# Designing a nanobody against the UPF0235 protein AMJ83_07350

The nanobody covers an exposed strand, its flanking loops and one side of a neighbouring helix on its target, the UPF0235 protein AMJ83_07350 from Bacteria division WOR-3.

Target sequence: MYLRIRVVPRSKQTEIKELAHNHLRVRVLSPPTDNRANKELVAILARYYNKPESSISIKKGLKSRDKLVEIQD

Starting nanobody: DVQLVESGGGLVQPGGSLRLSCAASGRTFSNYAMGWFRQAPGKEREFVVAISTDGSTEDAVSLEGRFTISRDNAKNTVYLQINSLRPEDTAVYYCASGPIFRLASGSFRLIILYWGQGTLVTVSS

Structure prediction before any mutation:
């Protein structure tokens, strides 16, 4: 399964909002300039989709707020 | 690191009331929604009520409004007020914390990152 993710780093609150089918805006607390935002994103998605973190990979946009994320079944 | 510690469980009579507390450490109250779940013996854990960071609440319709959540940001504590207790309310009650999933309707669901240890409520005559 592939997700298009718009990440909003340095947010005061955490939130997932569905923008369209498999297109999410994800507000995270972590800053964008290190691995923390990416790690926080993966943790949130793992809990929401009830999948292990190891099944979730950022395929495109590792350093971008617009990401393509794969969740393996 | 986030820790959630429930308290206030115990034995109560049917028709009574009980207030549970959940003390949080870390950044839970400024950044995460809070909620309550319960697990009766032999049943799956079920949603009871949640409160978002903006104070809006969601509750399980089947519980008929008998369960009220509130938060005290100064004390980093969330409360569950349980009224008109029934024997079927007997369960371990868990505090939970995490982000929300915002629906198009404006309502929300709690996504759980952290669980408390639970506090037992027994309703018996």
């Amino acid at each position: 399964m592939y997700l298009r993710i718009r990440v909003v780093p340095r947010s005061k609150q955490t939130e997932i909002k569905e923008l369209a089918h498999n297109h999410l805006r994800v507000r995270v607390l972590s800053p964008p300039t290190d691995n923390r935002a990416n790690k926080e994103l993966v943790a949130i998605l793992a809990r929401y989709y009830n999948k292990p973190e190891s099944s979730i990979s950022i395929k495109k946009g590792l350093k971008s707020r617009d990401k393509l994320v794969e969740i393996q079944d | 690191d986030v820790q959630l510690v429930e308290s206030g469980g115990g034995l109560v009579q049917p028709g009574g009331s009980l207030r549970l507390s959940c003390a949080a450490s870390g950044r839970t109250f400024s950044n995460y929604a809070m909620g309550w779940f319960r697990q009766a013996p032999g049943k799956e854990r079920e949603f009871v009520v949640a409160i978002s960071t903006d104070g809006s609440t969601e509750d399980a319709v089947s519980l008929e409004g008998r369960f009220t959540i509130s938060r005290d940001n100064a004390k980093n504590t969330v409360y569950l007020q349980i009224n008109s207790l029934r024997p079927e309310d007997t369960a371990v009650y868990y505090c939970a914390s995490g982000p929300i999933f915002r629906l198009a309707s404006g309502s929300f669901r709690l996504i759980i990152l952290y669980w408390g240890q639970g506090t037992l409520v027994t309703v018996s005559s």

All structures and binding effects here are computed, and experiments would be needed to confirm them. Numbering is sequential along each chain rather than by an antibody scheme. Every mutation lies in one of the nanobody's binding loops, CDR1 to CDR3, and each variant is built on and compared with the baseline, the best design so far.

## 1. Position 102

What happens when arginine 102 in CDR3 changes to tryptophan?

Result: The modelled interface improves greatly, and this variant becomes the baseline. Arg102 forms a salt bridge with target Glu15 and a backbone hydrogen bond with Ile16. Trp102 keeps that backbone bond, adds another to Glu18, hydrogen-bonds to Glu15 and lies against Lys17. Binder Ala104 also gains a hold on Glu18. Longer pairing along the strand, with a flat ring against lysine's hydrocarbon chain, probably outweighs the lost salt bridge and some lost CDR1 contacts.

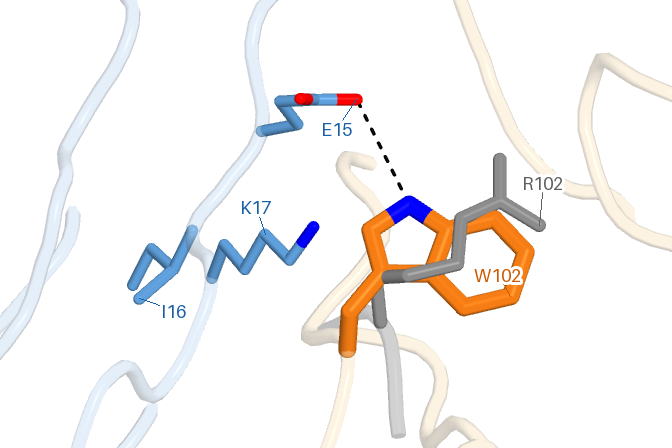
Arginine 102 (gray, the old side chain) to tryptophan (orange, the new), with target Glu15, Ile16 and Lys17 in blue. Only one of the repeated predictions is pictured each time, with dashes for its possible hydrogen bonds; only those that persist from model to model count as bonds in the text.

## 2. Positions 30, 31 and 112

What follows from serine 30 to aspartate, asparagine 31 to serine and isoleucine 112 to phenylalanine?

Result: Computed binding goes down sharply, and the nanobody cannot be placed reliably. In the baseline's CDR1, Ser30 grazes target Gln13 and Asn31 hydrogen-bonds to the Lys12 backbone, while in CDR3 the Ile112 backbone bonds to target Arg47. Serine may be too short to replace asparagine, but no single mutation can be blamed.

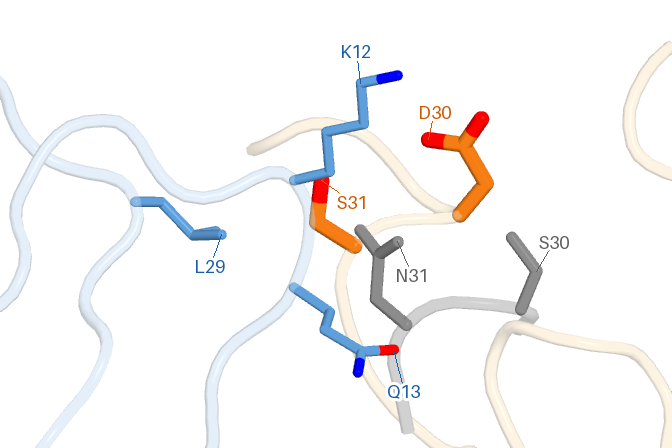
Asparagine 31 to serine and serine 30 to aspartate, with target Lys12, Gln13 and Leu29.

## 3. Positions 99 and 102

How does CDR3 respond to proline 99 to tyrosine with tryptophan 102 to arginine?

Result: The variant is a far poorer predicted binder, with no dependable bound structure. It gives up the helpful tryptophan and replaces a proline that rests on target Thr14. Since it differs from the starting nanobody only by Tyr99, that bulky residue probably adds to the damage.

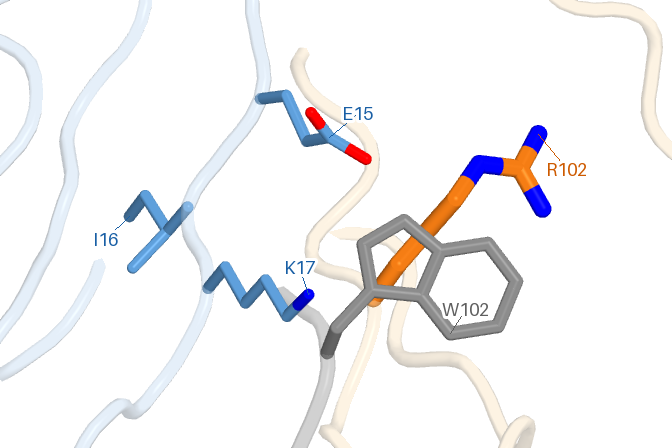
Tryptophan 102 to arginine, with target Glu15, Ile16 and Lys17.

## 4. Positions 53, 104 and 112

What about threonine 53 to glutamine, alanine 104 to histidine and isoleucine 112 to glutamine?

Result: The modelled interface deteriorates badly. In CDR2, Gln53 trades a hydrogen bond to target Gln13 for one to the Thr14 backbone. His104 and Gln112 keep their backbone bonds, but position 104 stops packing against target Glu18, and binder Ile100 leaves Glu15. Binder Asn31 gains contacts, however, so these shifts hardly explain so large a drop.

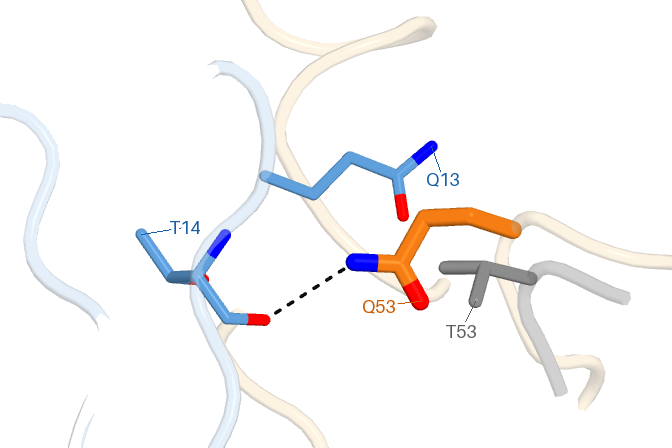
Threonine 53 to glutamine, with target Gln13 and Thr14.

## 5. Positions 99 and 111

What do proline 99 to glutamine and isoleucine 111 to glutamate do together?

Result: The variant is expected to be a much weaker binder, and its placement is uncertain. Ile111 in CDR3 normally nestles against target Ile16, Arg47 and Tyr48. Burying a charge there is plausibly costly, even beside an arginine, although losing the rigid proline may matter too.

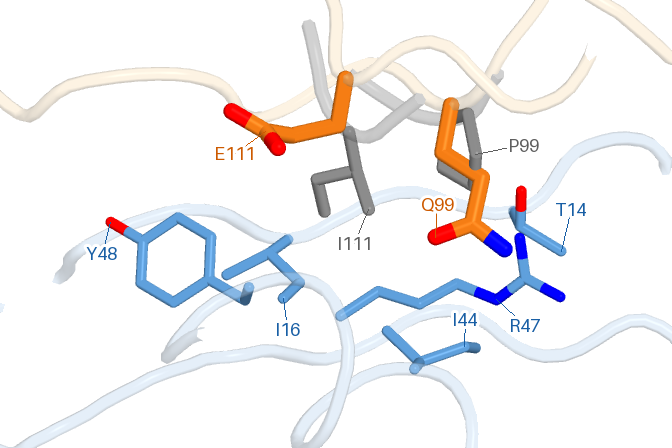
Isoleucine 111 to glutamate and proline 99 to glutamine, with target Thr14, Ile16, Ile44, Arg47 and Tyr48.

## 6. Positions 31, 99 and 101

How do asparagine 31 to glutamine, proline 99 to glutamate and phenylalanine 101 to histidine fare?

Result: Computed binding falls steeply, leaving no trustworthy model of the complex. The baseline's Phe101 lies against target Ile16, Glu18, Leu24 and Tyr48. Polar residues at 99 and 101 may suit this largely hydrophobic area poorly, and the longer Gln31 could disturb the bond to target Lys12.

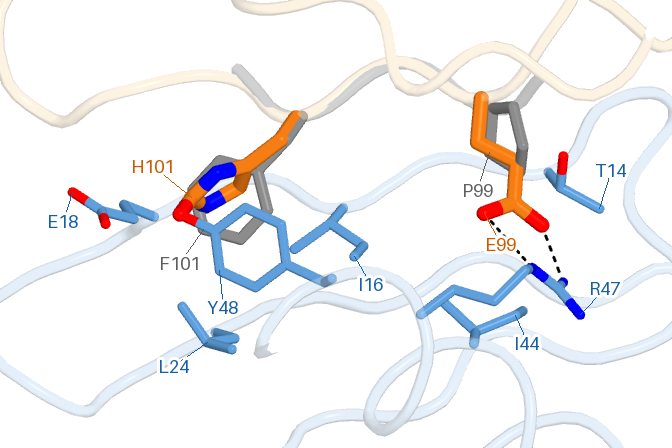
Phenylalanine 101 to histidine and proline 99 to glutamate, with target residues including Ile16, Leu24, Ile44 and Tyr48.

## 7. Position 99

What is the effect of proline 99 to phenylalanine alone?

Result: This is a poorer predicted binder. The ring reaches beyond target Thr14 to Ile16, Ile44 and Arg47, but binder Ile111 loses contact with Ile16, and binder Ile100 with Glu15. The larger side chain may be crowding its CDR3 neighbours.

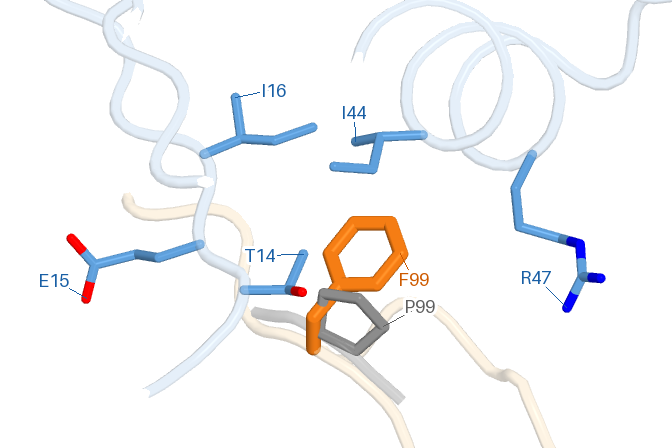
Proline 99 to phenylalanine, with target Thr14, Glu15, Ile16, Ile44 and Arg47.

## 8. Positions 100, 104 and 113

What comes of isoleucine 100 to tyrosine, alanine 104 to valine and leucine 113 to tyrosine?

Result: A much weaker binder is expected, and no convincing complex emerges. In the baseline, Ile100 and Ala104 bond through their backbones to target Ile16 and Glu18, while Leu113 leans on Arg47. Enlarging all three may disrupt the fit along the strand, though their separate effects are unknown.

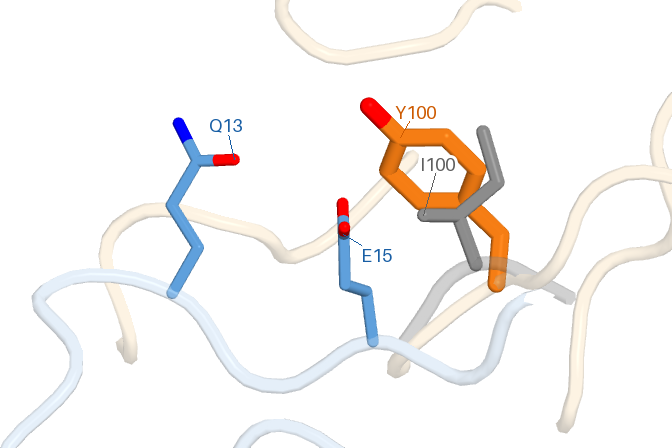
Isoleucine 100 to tyrosine, overlaid on the baseline's pose, with target Gln13 and Glu15.

## 9. Position 101

What happens when phenylalanine 101 changes to valine?

Result: Computed binding is about the same, and the baseline stands. Valine no longer reaches target Glu18 or Leu24 but still touches Ile16 and Tyr48. A small hydrophobic side chain covering those two appears to be enough.

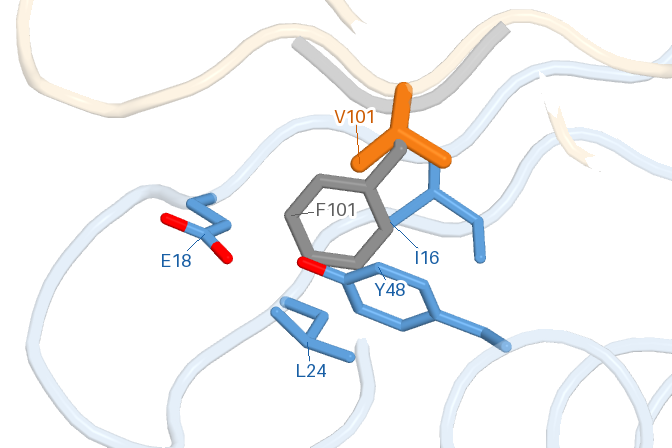
Phenylalanine 101 to valine, with target Ile16, Glu18, Leu24 and Tyr48.

## 10. Positions 100 and 104

How do isoleucine 100 to threonine and alanine 104 to isoleucine compare with the baseline?

Result: The modelled interface is about as good, and neither mutation is kept. Thr100 loses packing against target Glu15 but retains the backbone bond to Ile16, while Ile104 extends to target Ala20. The two effects may be small, or they may cancel.

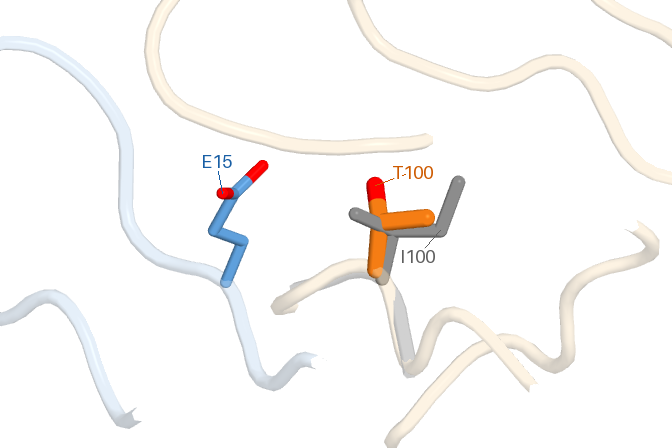
Isoleucine 100 to threonine, with target Glu15.

## 11. Position 104

What does alanine 104 to leucine do?

Result: Predicted binding holds level, so the baseline keeps alanine. Leucine preserves the contacts with target Glu18 and stretches to Leu19 and Ala20 at the strand's end. Covering more surface brings no evident gain by itself.

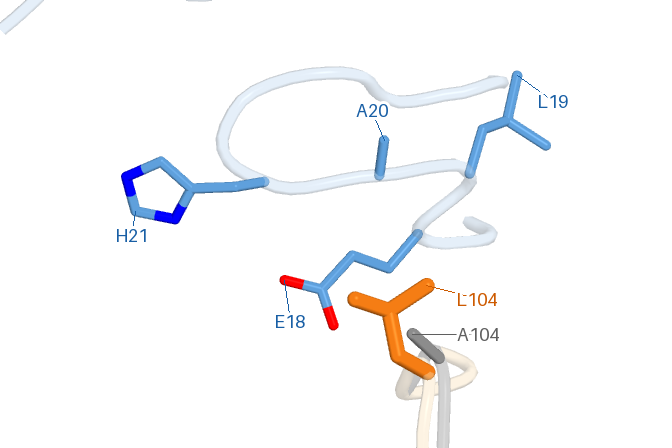
Alanine 104 to leucine, with target Glu18, Leu19, Ala20 and His21.

## 12. Positions 30, 31 and 111

What follows from serine 30 to tyrosine, asparagine 31 to threonine and isoleucine 111 to glutamate?

Result: The variant is a far poorer predicted binder, without a reliable bound arrangement. As in variant 5, a charge replaces the isoleucine facing target Ile16, Arg47 and Tyr48. That makes Glu111 a suspect, but the CDR1 mutations beside target Lys12 and Gln13 could contribute.

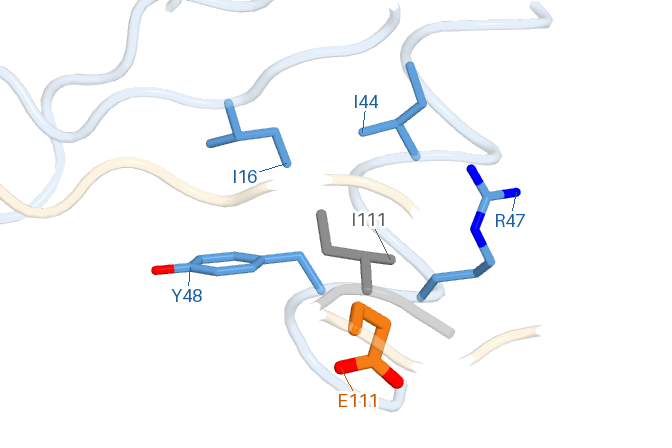
Isoleucine 111 to glutamate, with target Ile16, Ile44, Arg47 and Tyr48.

## 13. Positions 99 and 112

What about proline 99 to isoleucine with isoleucine 112 to phenylalanine?

Result: Computed binding drops heavily, and the new contacts are too uncertain to read. Branched Ile99 might distort the loop near target Thr14, or Phe112, also present in variant 2, might upset the backbone bond to target Arg47.

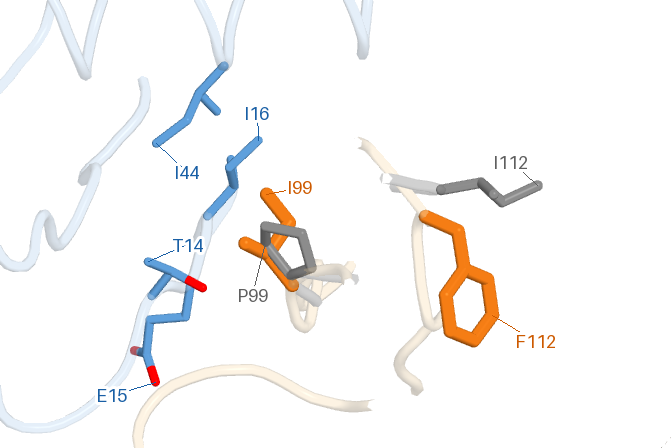
Proline 99 to isoleucine and isoleucine 112 to phenylalanine, with target Thr14, Glu15, Ile16 and Ile44.

## 14. Positions 104, 112 and 113

How do alanine 104 to leucine, isoleucine 112 to valine and leucine 113 to glutamate fare?

Result: Computed binding goes up, and all three mutations enter the baseline. Leu104 covers target Glu18, Leu19 and Ala20, Val112 keeps the backbone bond to Arg47, and Glu113 only brushes that arginine. Binder Trp102 takes over packing against Glu15 from Ile100, and binder Thr53 lets go of Gln13. Leu104 alone is neutral, which suggests a role for the smaller valine or for glutamate's attraction to Arg47.

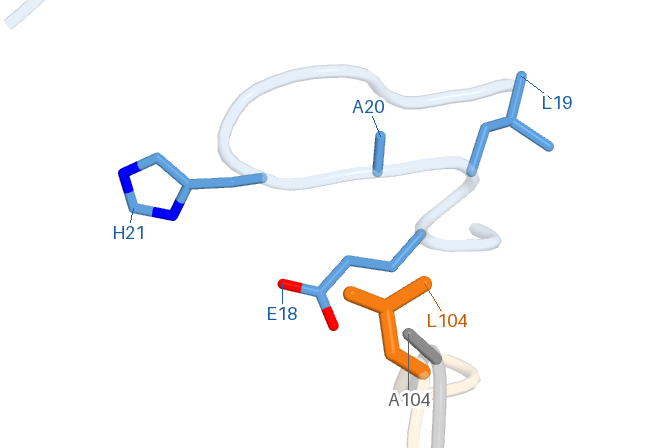
Alanine 104 to leucine, beside target Glu18, Leu19, Ala20 and His21.

## 15. Position 103

What is the effect of leucine 103 to tyrosine in CDR3?

Result: The modelled interface deteriorates. Either residue merely skims target Glu18 and Tyr48, and binder Glu113 even gains a salt bridge with Arg47. The contacts do not explain the loss.

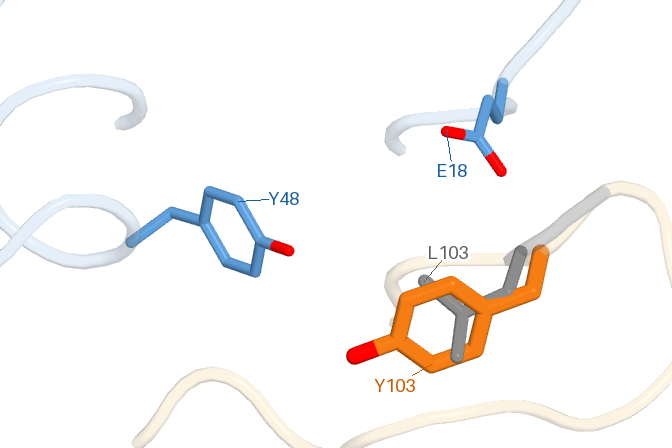
Leucine 103 to tyrosine, with target Glu18 and Tyr48.

## 16. Positions 99 and 101

What do proline 99 to phenylalanine and phenylalanine 101 to valine do together?

Result: The variant is a better predicted binder and becomes the baseline. Phe99 adds target Ile16 and Arg47 to proline's contacts with Thr14 and Ile44. Val101 holds target Ile16 and Tyr48, and binder Thr53 regains its bond to Gln13. On the earlier baseline, Phe99 alone is harmful and Val101 neutral. Valine may make room for the new ring, though the mutations from variant 14 could also help.

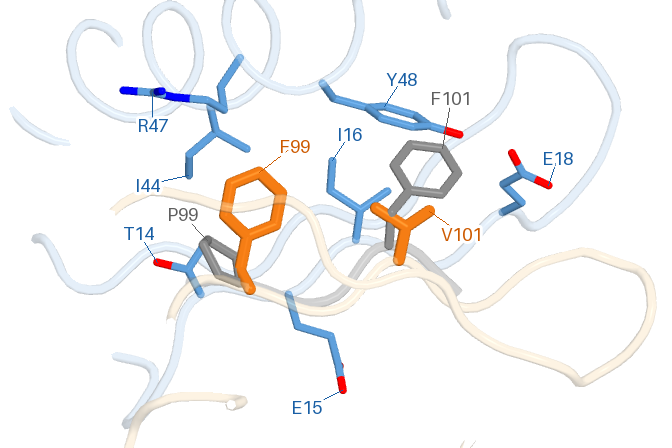
Phenylalanine 101 to valine and proline 99 to phenylalanine, with target residues including Thr14, Ile16, Ile44, Arg47 and Tyr48.

## 17. Position 99

What happens when phenylalanine 99 changes to glutamate?

Result: Computed binding goes down sharply. Glu99 still touches target Ile44, and both it and binder Glu113 form salt bridges with Arg47, but packing against target Thr14 and Ile16 disappears. The charge pairs apparently cannot repay the lost hydrophobic cover.

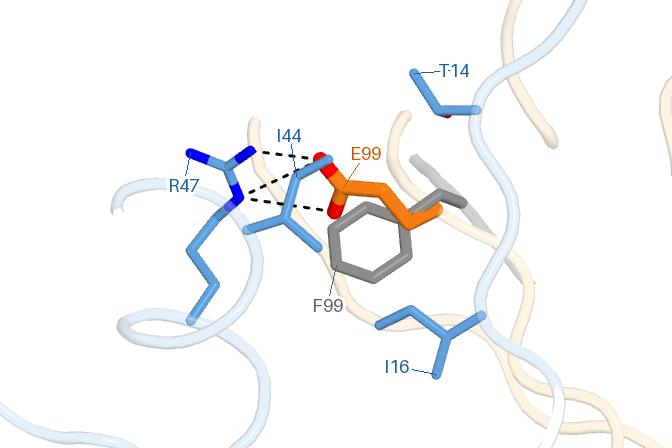
Phenylalanine 99 to glutamate, with target Thr14, Ile16, Ile44 and Arg47.

## 18. Position 111

What does isoleucine 111 to aspartate do?

Result: The nanobody is expected to be a much weaker binder and has no credible position on the target. Ile111 lies against target Arg47 and Tyr48, and a short, charged side chain probably cannot replace that packing. Both Glu111 variants fit this reading.

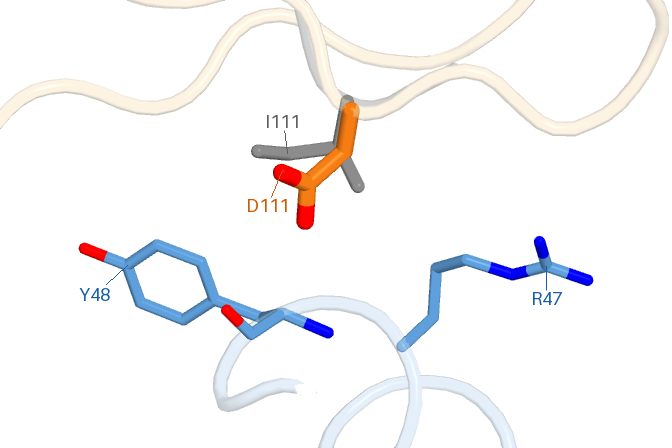
Isoleucine 111 to aspartate, overlaid on the baseline's pose, with target Arg47 and Tyr48.

## Which design comes out best?

Variant 16 is a far better predicted binder than the starting nanobody, with a confidently modelled interface. It carries Phe99, Val101, Trp102, Leu104, Val112 and Glu113.

Final sequence: DVQLVESGGGLVQPGGSLRLSCAASGRTFSNYAMGWFRQAPGKEREFVVAISTDGSTEDAVSLEGRFTISRDNAKNTVYLQINSLRPEDTAVYYCASGFIVWLLSGSFRLIVEYWGQGTLVTVSS

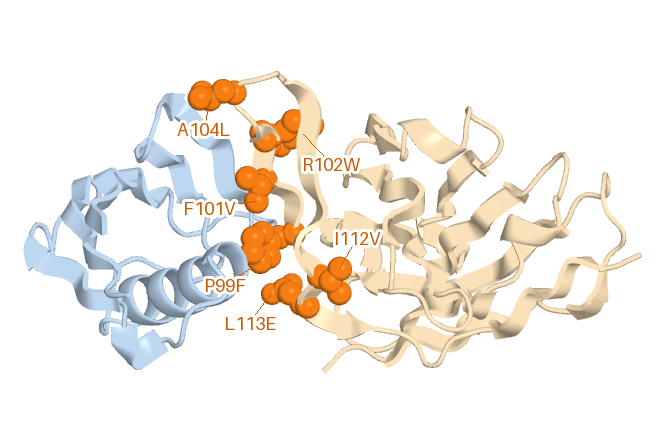
The final complex, with the target pale blue, the nanobody pale orange and the mutated side chains as orange spheres.

## What does this target want from a binder?

The predictions favor a CDR3 whose backbone at 100, 102 and 104 hydrogen-bonds along the target strand at Ile16 and Glu18, with tryptophan at 102 lying across target Glu15 and Lys17. They also favor hydrophobic side chains over target Ile16, Ile44, Arg47 and Tyr48: phenylalanine at 99 paired with a small valine at 101, and isoleucine at 111. Binder Leu104, Val112 and Glu113 help as a set, while Asn31 and Thr53 supply hydrogen bonds to the target loop at Lys12 and Gln13.

The predictions argue against acidic residues at 99 or 111, despite nearby target Arg47, and against tyrosine at 103 or phenylalanine at both 99 and 101. Phenylalanine at 112 and substitutions at 30 and 31 also merit caution, though they are seen only alongside other mutations.